# Mutating a minibinder against a Streptomyces GNAT family N-acetyltransferase

The target is a GNAT family N-acetyltransferase from Streptomyces.

Target sequence: MGMSVIVAAAQESDAEQIFRLQYLCFQSEAERYGNYRIEALVEPLDSVRASVGRDCVFVARLGDEVVGAVTGRVGEDGTARIGKLCVHPRLQRHGLGARLLLAVERALTTERGASLLRLHTGHRSDLNLRLYRRAGYAAVGDTTVDGVQQIVLEKAAPTGQEYAASA

Starting binder: MDEVEEILVYLLRKSTDPVDVVEEFQEYFKGSPKALEKVIEMNRLLSEYRKIIAEGGSLEDFIEYLRQ

Here is the predicted structure of the unmutated complex.
Amino acid sequence: MGMSVIVAAAQESDAEQIFRLQYLCFQSEAERYGNYRIEALVEPLDSVRASVGRDCVFVARLGDEVVGAVTGRVGEDGTARIGKLCVHPRLQRHGLGARLLLAVERALTTERGASLLRLHTGHRSDLNLRLYRRAGYAAVGDTTVDGVQQIVLEKAAPTGQEYAASA
Amino acid sequence: MDEVEEILVYLLRKSTDPVDVVEEFQEYFKGSPKALEKVIEMNRLLSEYRKIIAEGGSLEDFIEYLRQ
Repeated sequence: MGMSVIVAAAQESDAEQIFRLQYLCFQSEAERYGNYRIEALVEPLDSVRASVGRDCVFVARLGDEVVGAVTGRVGEDGTARIGKLCVHPRLQRHGLGARLLLAVERALTTERGASLLRLHTGHRSDLNLRLYRRAGYAAVGDTTVDGVQQIVLEKAAPTGQEYAASA
Repeated sequence: MDEVEEILVYLLRKSTDPVDVVEEFQEYFKGSPKALEKVIEMNRLLSEYRKIIAEGGSLEDFIEYLRQ
């Protein structure tokens, strides 16, 4: 790419661009699965703003534009749940998803104390499935979200391990 | 047209940016009964609007779709 994409922890000022990117990225997923209740698609801007302040949120920036985002949070059981991973369609397949995933995993494990990393995706979401498997996640079961079956994938929290070379 | 459809059409006339429409729609119904269900319906209707626009249609074609 001609310009560098920078992955960094989100700032509150990123919230509107994250909100807009989530709509752009998740409307096609809603159509694919018939699920218009996806949190990333229905949450208001104030919810995104609160999440940036509360959760472990990372963005990919191309100049001043947010072109990718991901959210993680650690539950009471020490399991980090990663979701809302999105990359602008024009920049997909450039490794940004892997870079975002690595960044949030590192923050969840080193700063938030996660012992287990967990995420969900639809069984027809081939790009996501390939990304997660390359990042070391393994399918552990299924769950149902709003009547749509999803694959649950997990990875044990890495102990200082880096995934940059595999991005 | 019902209330969700009327507000959505009003907002689409004001702005050509669908994401501005989404944000304004959510603000309009904030705190109202069944706000979540209205947002879900709005997102589904916007999917139909996007299809119409992608095929070369207009907002008026979308309004006609809603009246069926």

Every structure and outcome here is a computed prediction, and none rests on a binding measurement.

## V19Q, Q26K and I40V

Together, V19Q, Q26K and I40V are predicted to diminish binding sharply. In the starting binder, V19 on helix 2 rests against target F19, R20 and Y23, while Q26 hydrogen-bonds to the backbone of target V42 and touches P44. Binder I40, on helix 3, meets target Y36 and R37. The mutant cannot be placed reliably, so its contacts are unknown, and the starting design remains the current lead.

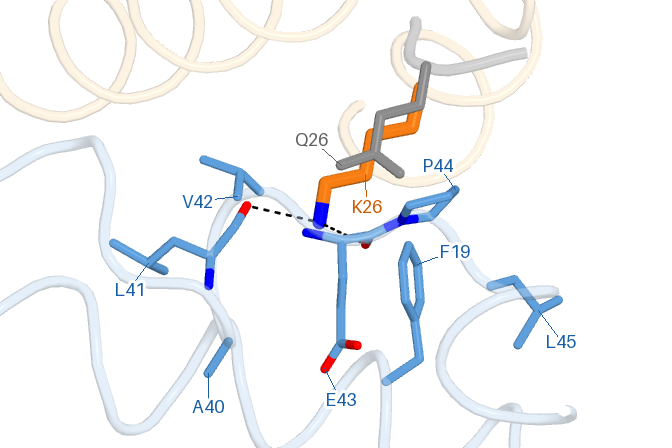
Q26K beside target V42 and P44, with the old side chain gray, the new one orange and target residues blue. Dashes in these pictures mark polar contacts in a single prediction; some don't hold up in repeat predictions, and the text doesn't count them.

## Q26M and L36E

With Q26M and L36E, the modelled interface deteriorates badly. The binder adopts a different pose, with M26 against target R20. Binder L36 had covered target V42, whereas E36 lies by target F19, L45 and the similarly charged E16. Losing a hydrogen bond and charging a hydrophobic contact could each unsettle the original arrangement.

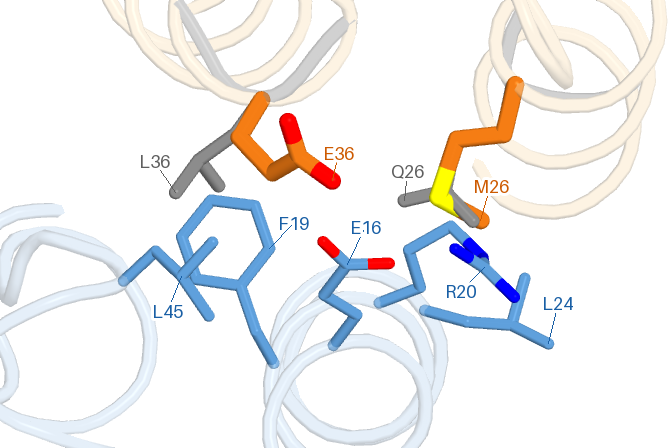
Q26M and L36E near target E16, F19, R20 and L45, with the old binder laid onto the new pose.

## V19I, L36F and N43Q

The mutant carrying V19I, L36F and N43Q is a far poorer predicted binder. In the current lead, N43 on helix 3 hydrogen-bonds to the backbone of target L41. All three mutations enlarge interface side chains, so a poor fit is plausible, but there is no dependable pose to confirm it.

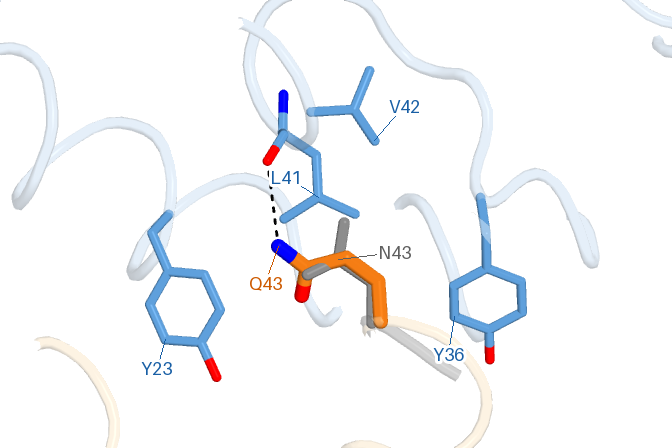
N43Q among target Y23, Y36, L41 and V42.

## I40W and R44V

Pairing I40W with R44V is expected to hurt greatly. Both original side chains lie against target Y36, and the mutant finds no convincing placement. Tryptophan may be too bulky here, while valine may lack the reach of arginine.

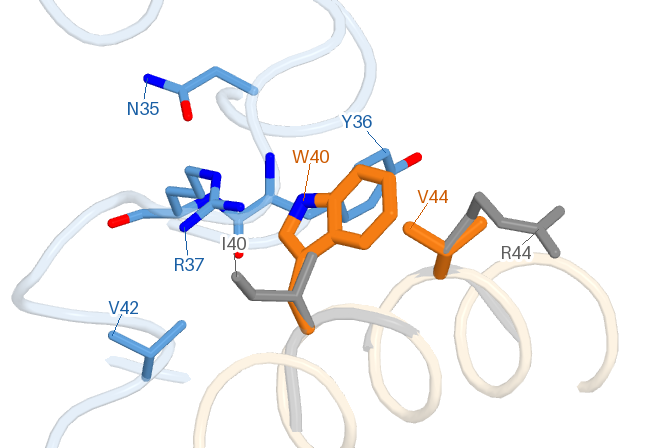
I40W and R44V near target Y36 and R37, with the mutant laid onto the earlier pose.

## A35Y and N43H

The modelled interface improves with A35Y and N43H, and this mutant becomes the current lead. Binder H43 keeps the hydrogen bond to the target L41 backbone and adds packing against target Y23 and Y36. A polar ring plausibly suits this site because it can do both jobs. Binder Y35 only grazes target P44, where alanine had no lasting contact, but neither mutation is tested alone.

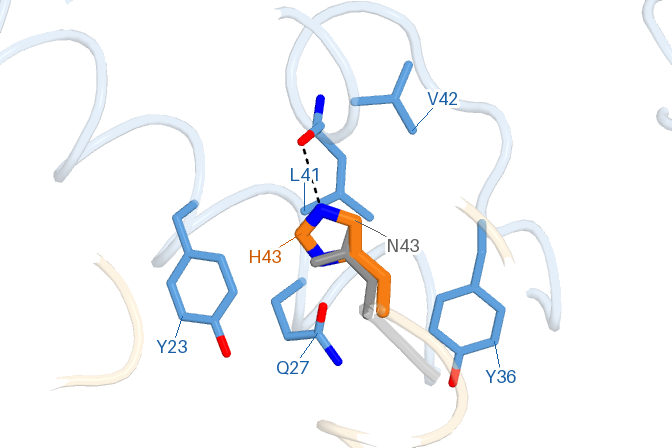
N43H with target Y23, Y36 and L41.

## K30Q and R44M

K30Q with R44M is predicted to diminish binding greatly. The binder's loop residue K30 has a faint contact with target D46, which glutamine loses, while M44 still lies against target Y36. These small differences hardly explain the outcome, although removing two positive charges may matter beside a site with several acidic residues.

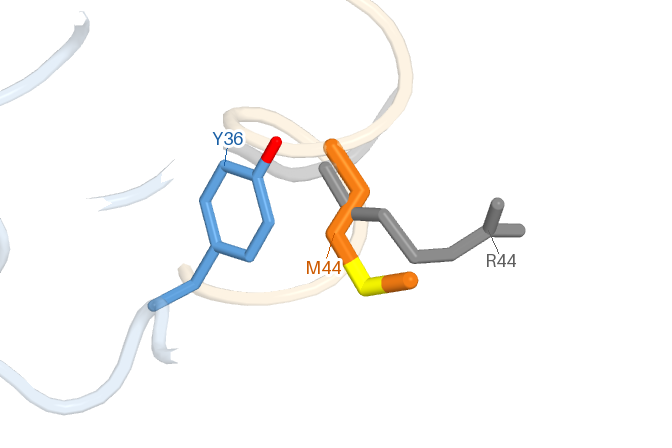
R44M beside target Y36.

## V22L and L46Q

V22L and L46Q make a much poorer predicted binder. Binder L22 retains valine's contact with target Y23 and also reaches F19. Binder Q46 hydrogen-bonds to target Y23, which leucine only brushed. The contacts look like gains and leave the loss unexplained.

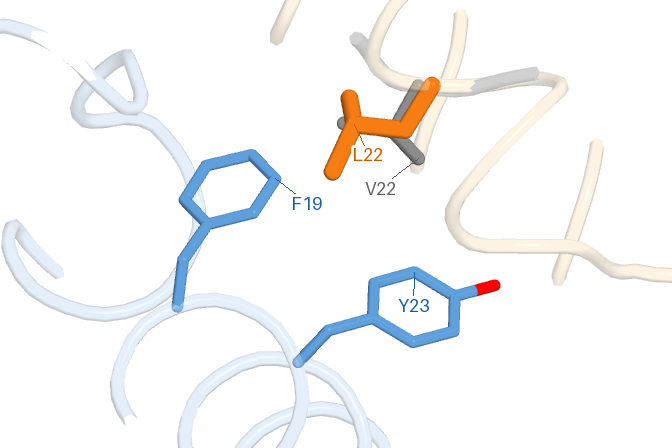
V22L next to target F19 and Y23.

## V22A and Q26E

Under V22A and Q26E, the modelled interface deteriorates severely, and no reliable pose emerges. Alanine shortens the side chain that met target Y23. Charged glutamate lacks glutamine's amide donor, so it probably cannot maintain the bond to the target V42 backbone.

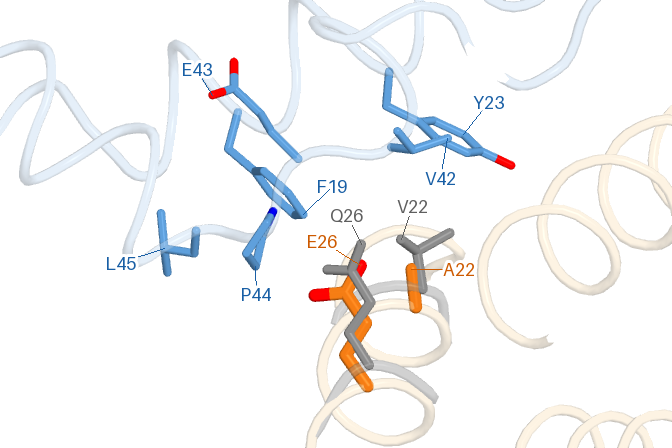
Q26E and V22A near target F19, Y23, V42 and P44.

## P18D, R44E and S47T

The combination of P18D, R44E and S47T is expected to hurt considerably. Binder positions 18 and 44 still touch target Y23 and Y36, respectively. Binder S47 hydrogen-bonded to target E31 and Y36; threonine keeps the Y36 bond but merely rests against E31. That lost bond may contribute, as may placing carboxylates against aromatic rings.

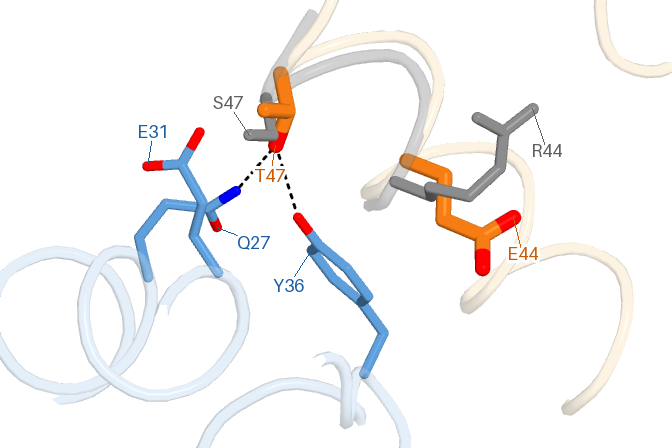
S47T and R44E beside target Q27, E31 and Y36.

## D17Q and Q26R

D17Q and Q26R are predicted to diminish binding steeply. Binder D17 forms a salt bridge with target R20 that neutral glutamine cannot reproduce, and arginine at 26 may be too long to preserve the bond to target V42. The mutant's placement is uncertain, so both explanations are tentative.

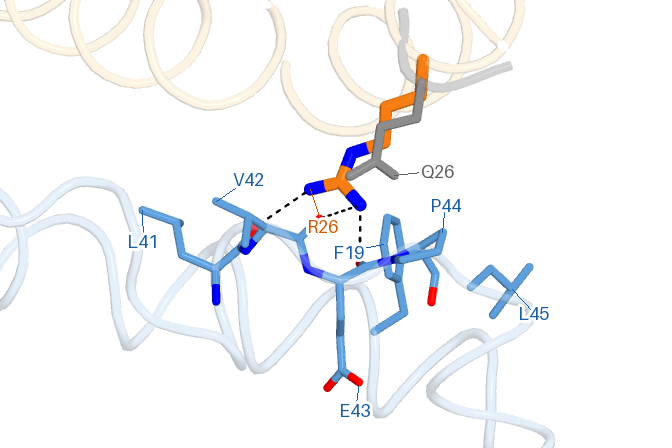
Q26R near target F19, V42 and P44.

## P18D and V19I

With P18D and V19I, the design is a far poorer predicted binder. Binder D18 stays against target Y23, while I19 keeps target R20 and Y23 but loses F19. A new hydrogen bond from binder R50 to target Y23 evidently does not compensate. Either the added charge or the altered packing could be responsible.

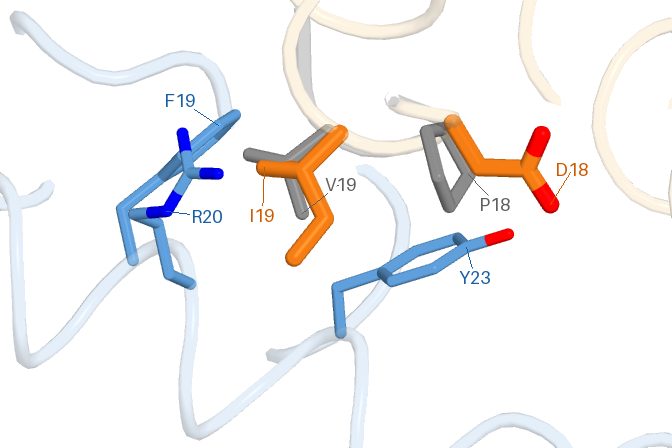
V19I and P18D with target F19, R20 and Y23.

## V19A and H43L

V19A and H43L leave predicted binding essentially unchanged, and neither is carried forward. Binder A19 touches only target R20, giving up F19 and Y23. Binder L43 loses the backbone hydrogen bond but keeps target Y23, Y36 and L41 and adds V42. Elsewhere, binder Q26 and L46 settle against target F19 and Y23, respectively, and binder R50 hydrogen-bonds to target Q27. The gains may offset the losses.

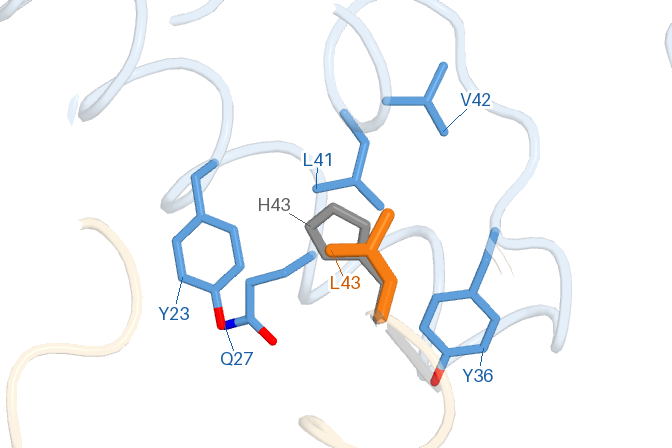
H43L among target Y23, Y36, L41 and V42.

## V9A and I40V

V9A and I40V are predicted to boost binding, and both enter the current lead. Binder position 9, on helix 1, has no lasting target contact before or after. Binder V40 meets target Y36 and R37 just as isoleucine did, and binder R50 gains packing against target Q27. A subtle resettling of helix 3 is possible, but the contacts offer no clear cause.

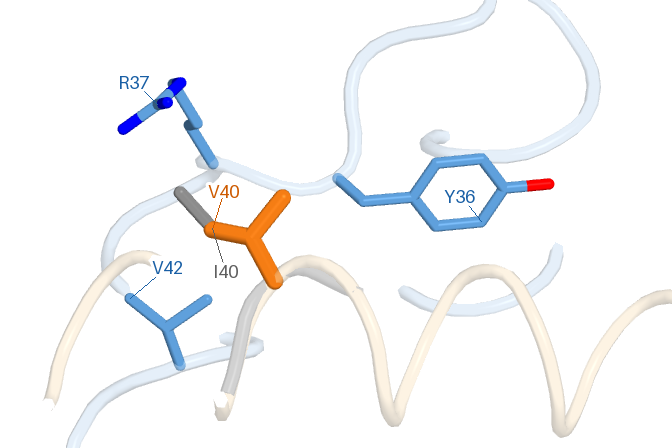
I40V beside target Y36 and R37.

## Q26F, L36M and L46P

The modelled interface deteriorates drastically with Q26F, L36M and L46P, leaving no trustworthy pose. Binder Q26 and L36 both engaged target V42, and phenylalanine cannot supply glutamine's hydrogen bond. Binder L46 only skimmed target Y23, but proline there could distort helix 3.

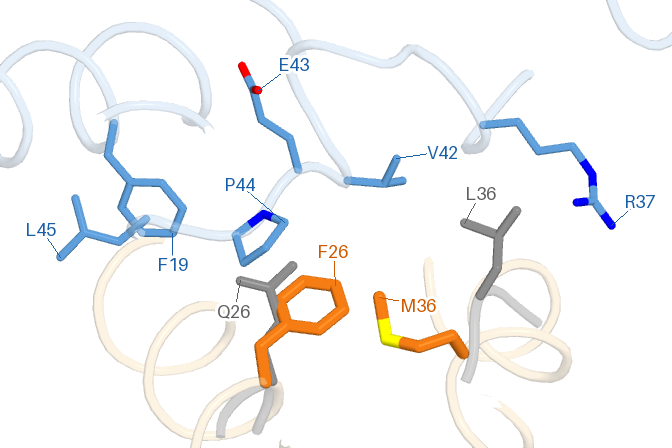
Q26F and L36M near target V42 and P44, with the mutant laid onto the earlier pose.

## A9V, P18L and E23F

A9V, P18L and E23F yield a better predicted binder, which becomes the current lead. Position 9 returns to valine, still without a steady target contact, and L18 takes over proline's contact with target Y23. Binder E23 sat near the like charge of target E16, whereas F23 nestles against target F19 and L45. Trading repulsion for hydrophobic packing is a plausible benefit, though its share is not isolated.

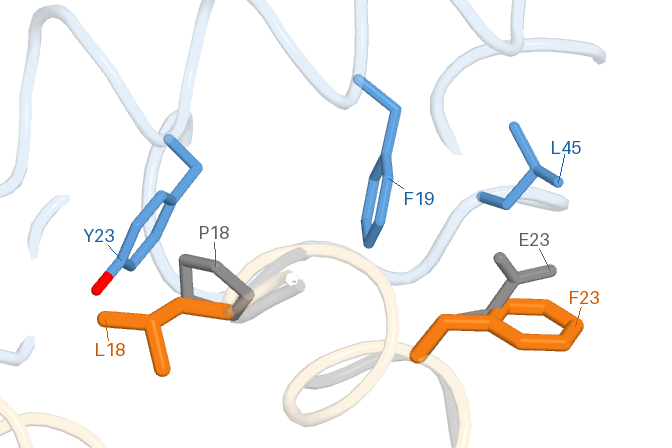
E23F and P18L with target F19, Y23 and L45.

## L18K and L46F

L18K together with L46F is expected to hurt badly. Binder K18 loses leucine's contact with target Y23, while F46 presses more fully against that ring than leucine did. The loss may reflect missing hydrophobic cover at 18, excess bulk at 46, or both.

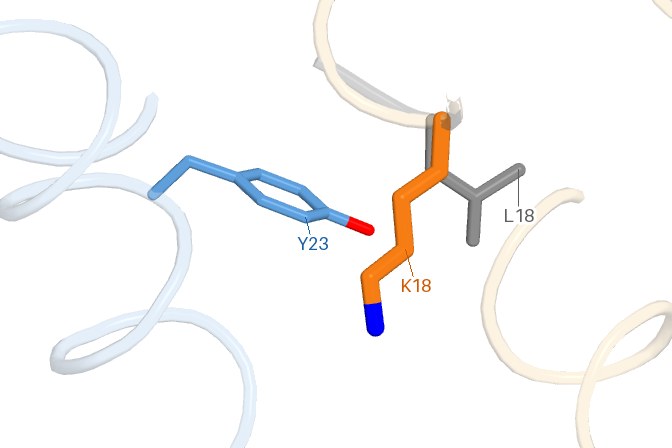
L18K beside target Y23.

## The resulting design

The best design overall comes from the A9V, P18L and E23F mutant: MDEVEEILVYLLRKSTDLVDVVFEFQEYFKGSPKYLEKVVEMHRLLSEYRKIIAEGGSLEDFIEYLRQ

It differs from the start by P18L, E23F, A35Y, I40V and N43H, and is a far better predicted binder with a confidently modelled interface.

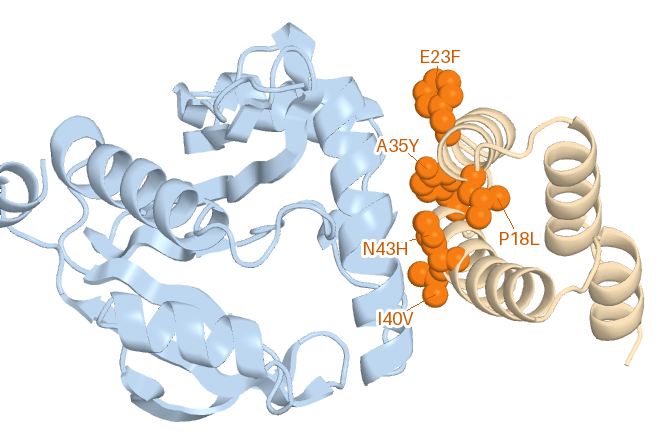
The whole final complex, with the target pale blue, the binder pale orange and side chains that differ from the start as orange spheres.

## What this target wants from a binder

On binder helix 2, the predictions favor hydrophobic L18, V19, V22 and F23 over the target's F19, Y23 and L45, flanked by binder D17 and D20, which form salt bridges with target R20. They also favor glutamine at 26 for its bond to the target V42 backbone: every mutant replacing it fares far worse. Nearby, binder K30 pairs with target D46.

On helix 3, they favor aliphatic L36 and V39 against target V42, and compact V40 against target Y36 and R37. Binder position 43 suits a side chain that reaches target Y23, Y36 and L41; histidine does so, and leucine is tolerated alongside V19A. Binder R44 lies against target Y36, S47 hydrogen-bonds to target E31 and Y36, and R50 pairs with target E31 while bonding to Y23 and Q27.

The predictions disfavor mutants with charge at binder position 18, acids at 36 or 44, great bulk at 40, or replacements for V22, L36, R44 or L46, even when contacts are added. Because every mutant combines mutations, these preferences for individual positions remain inferences.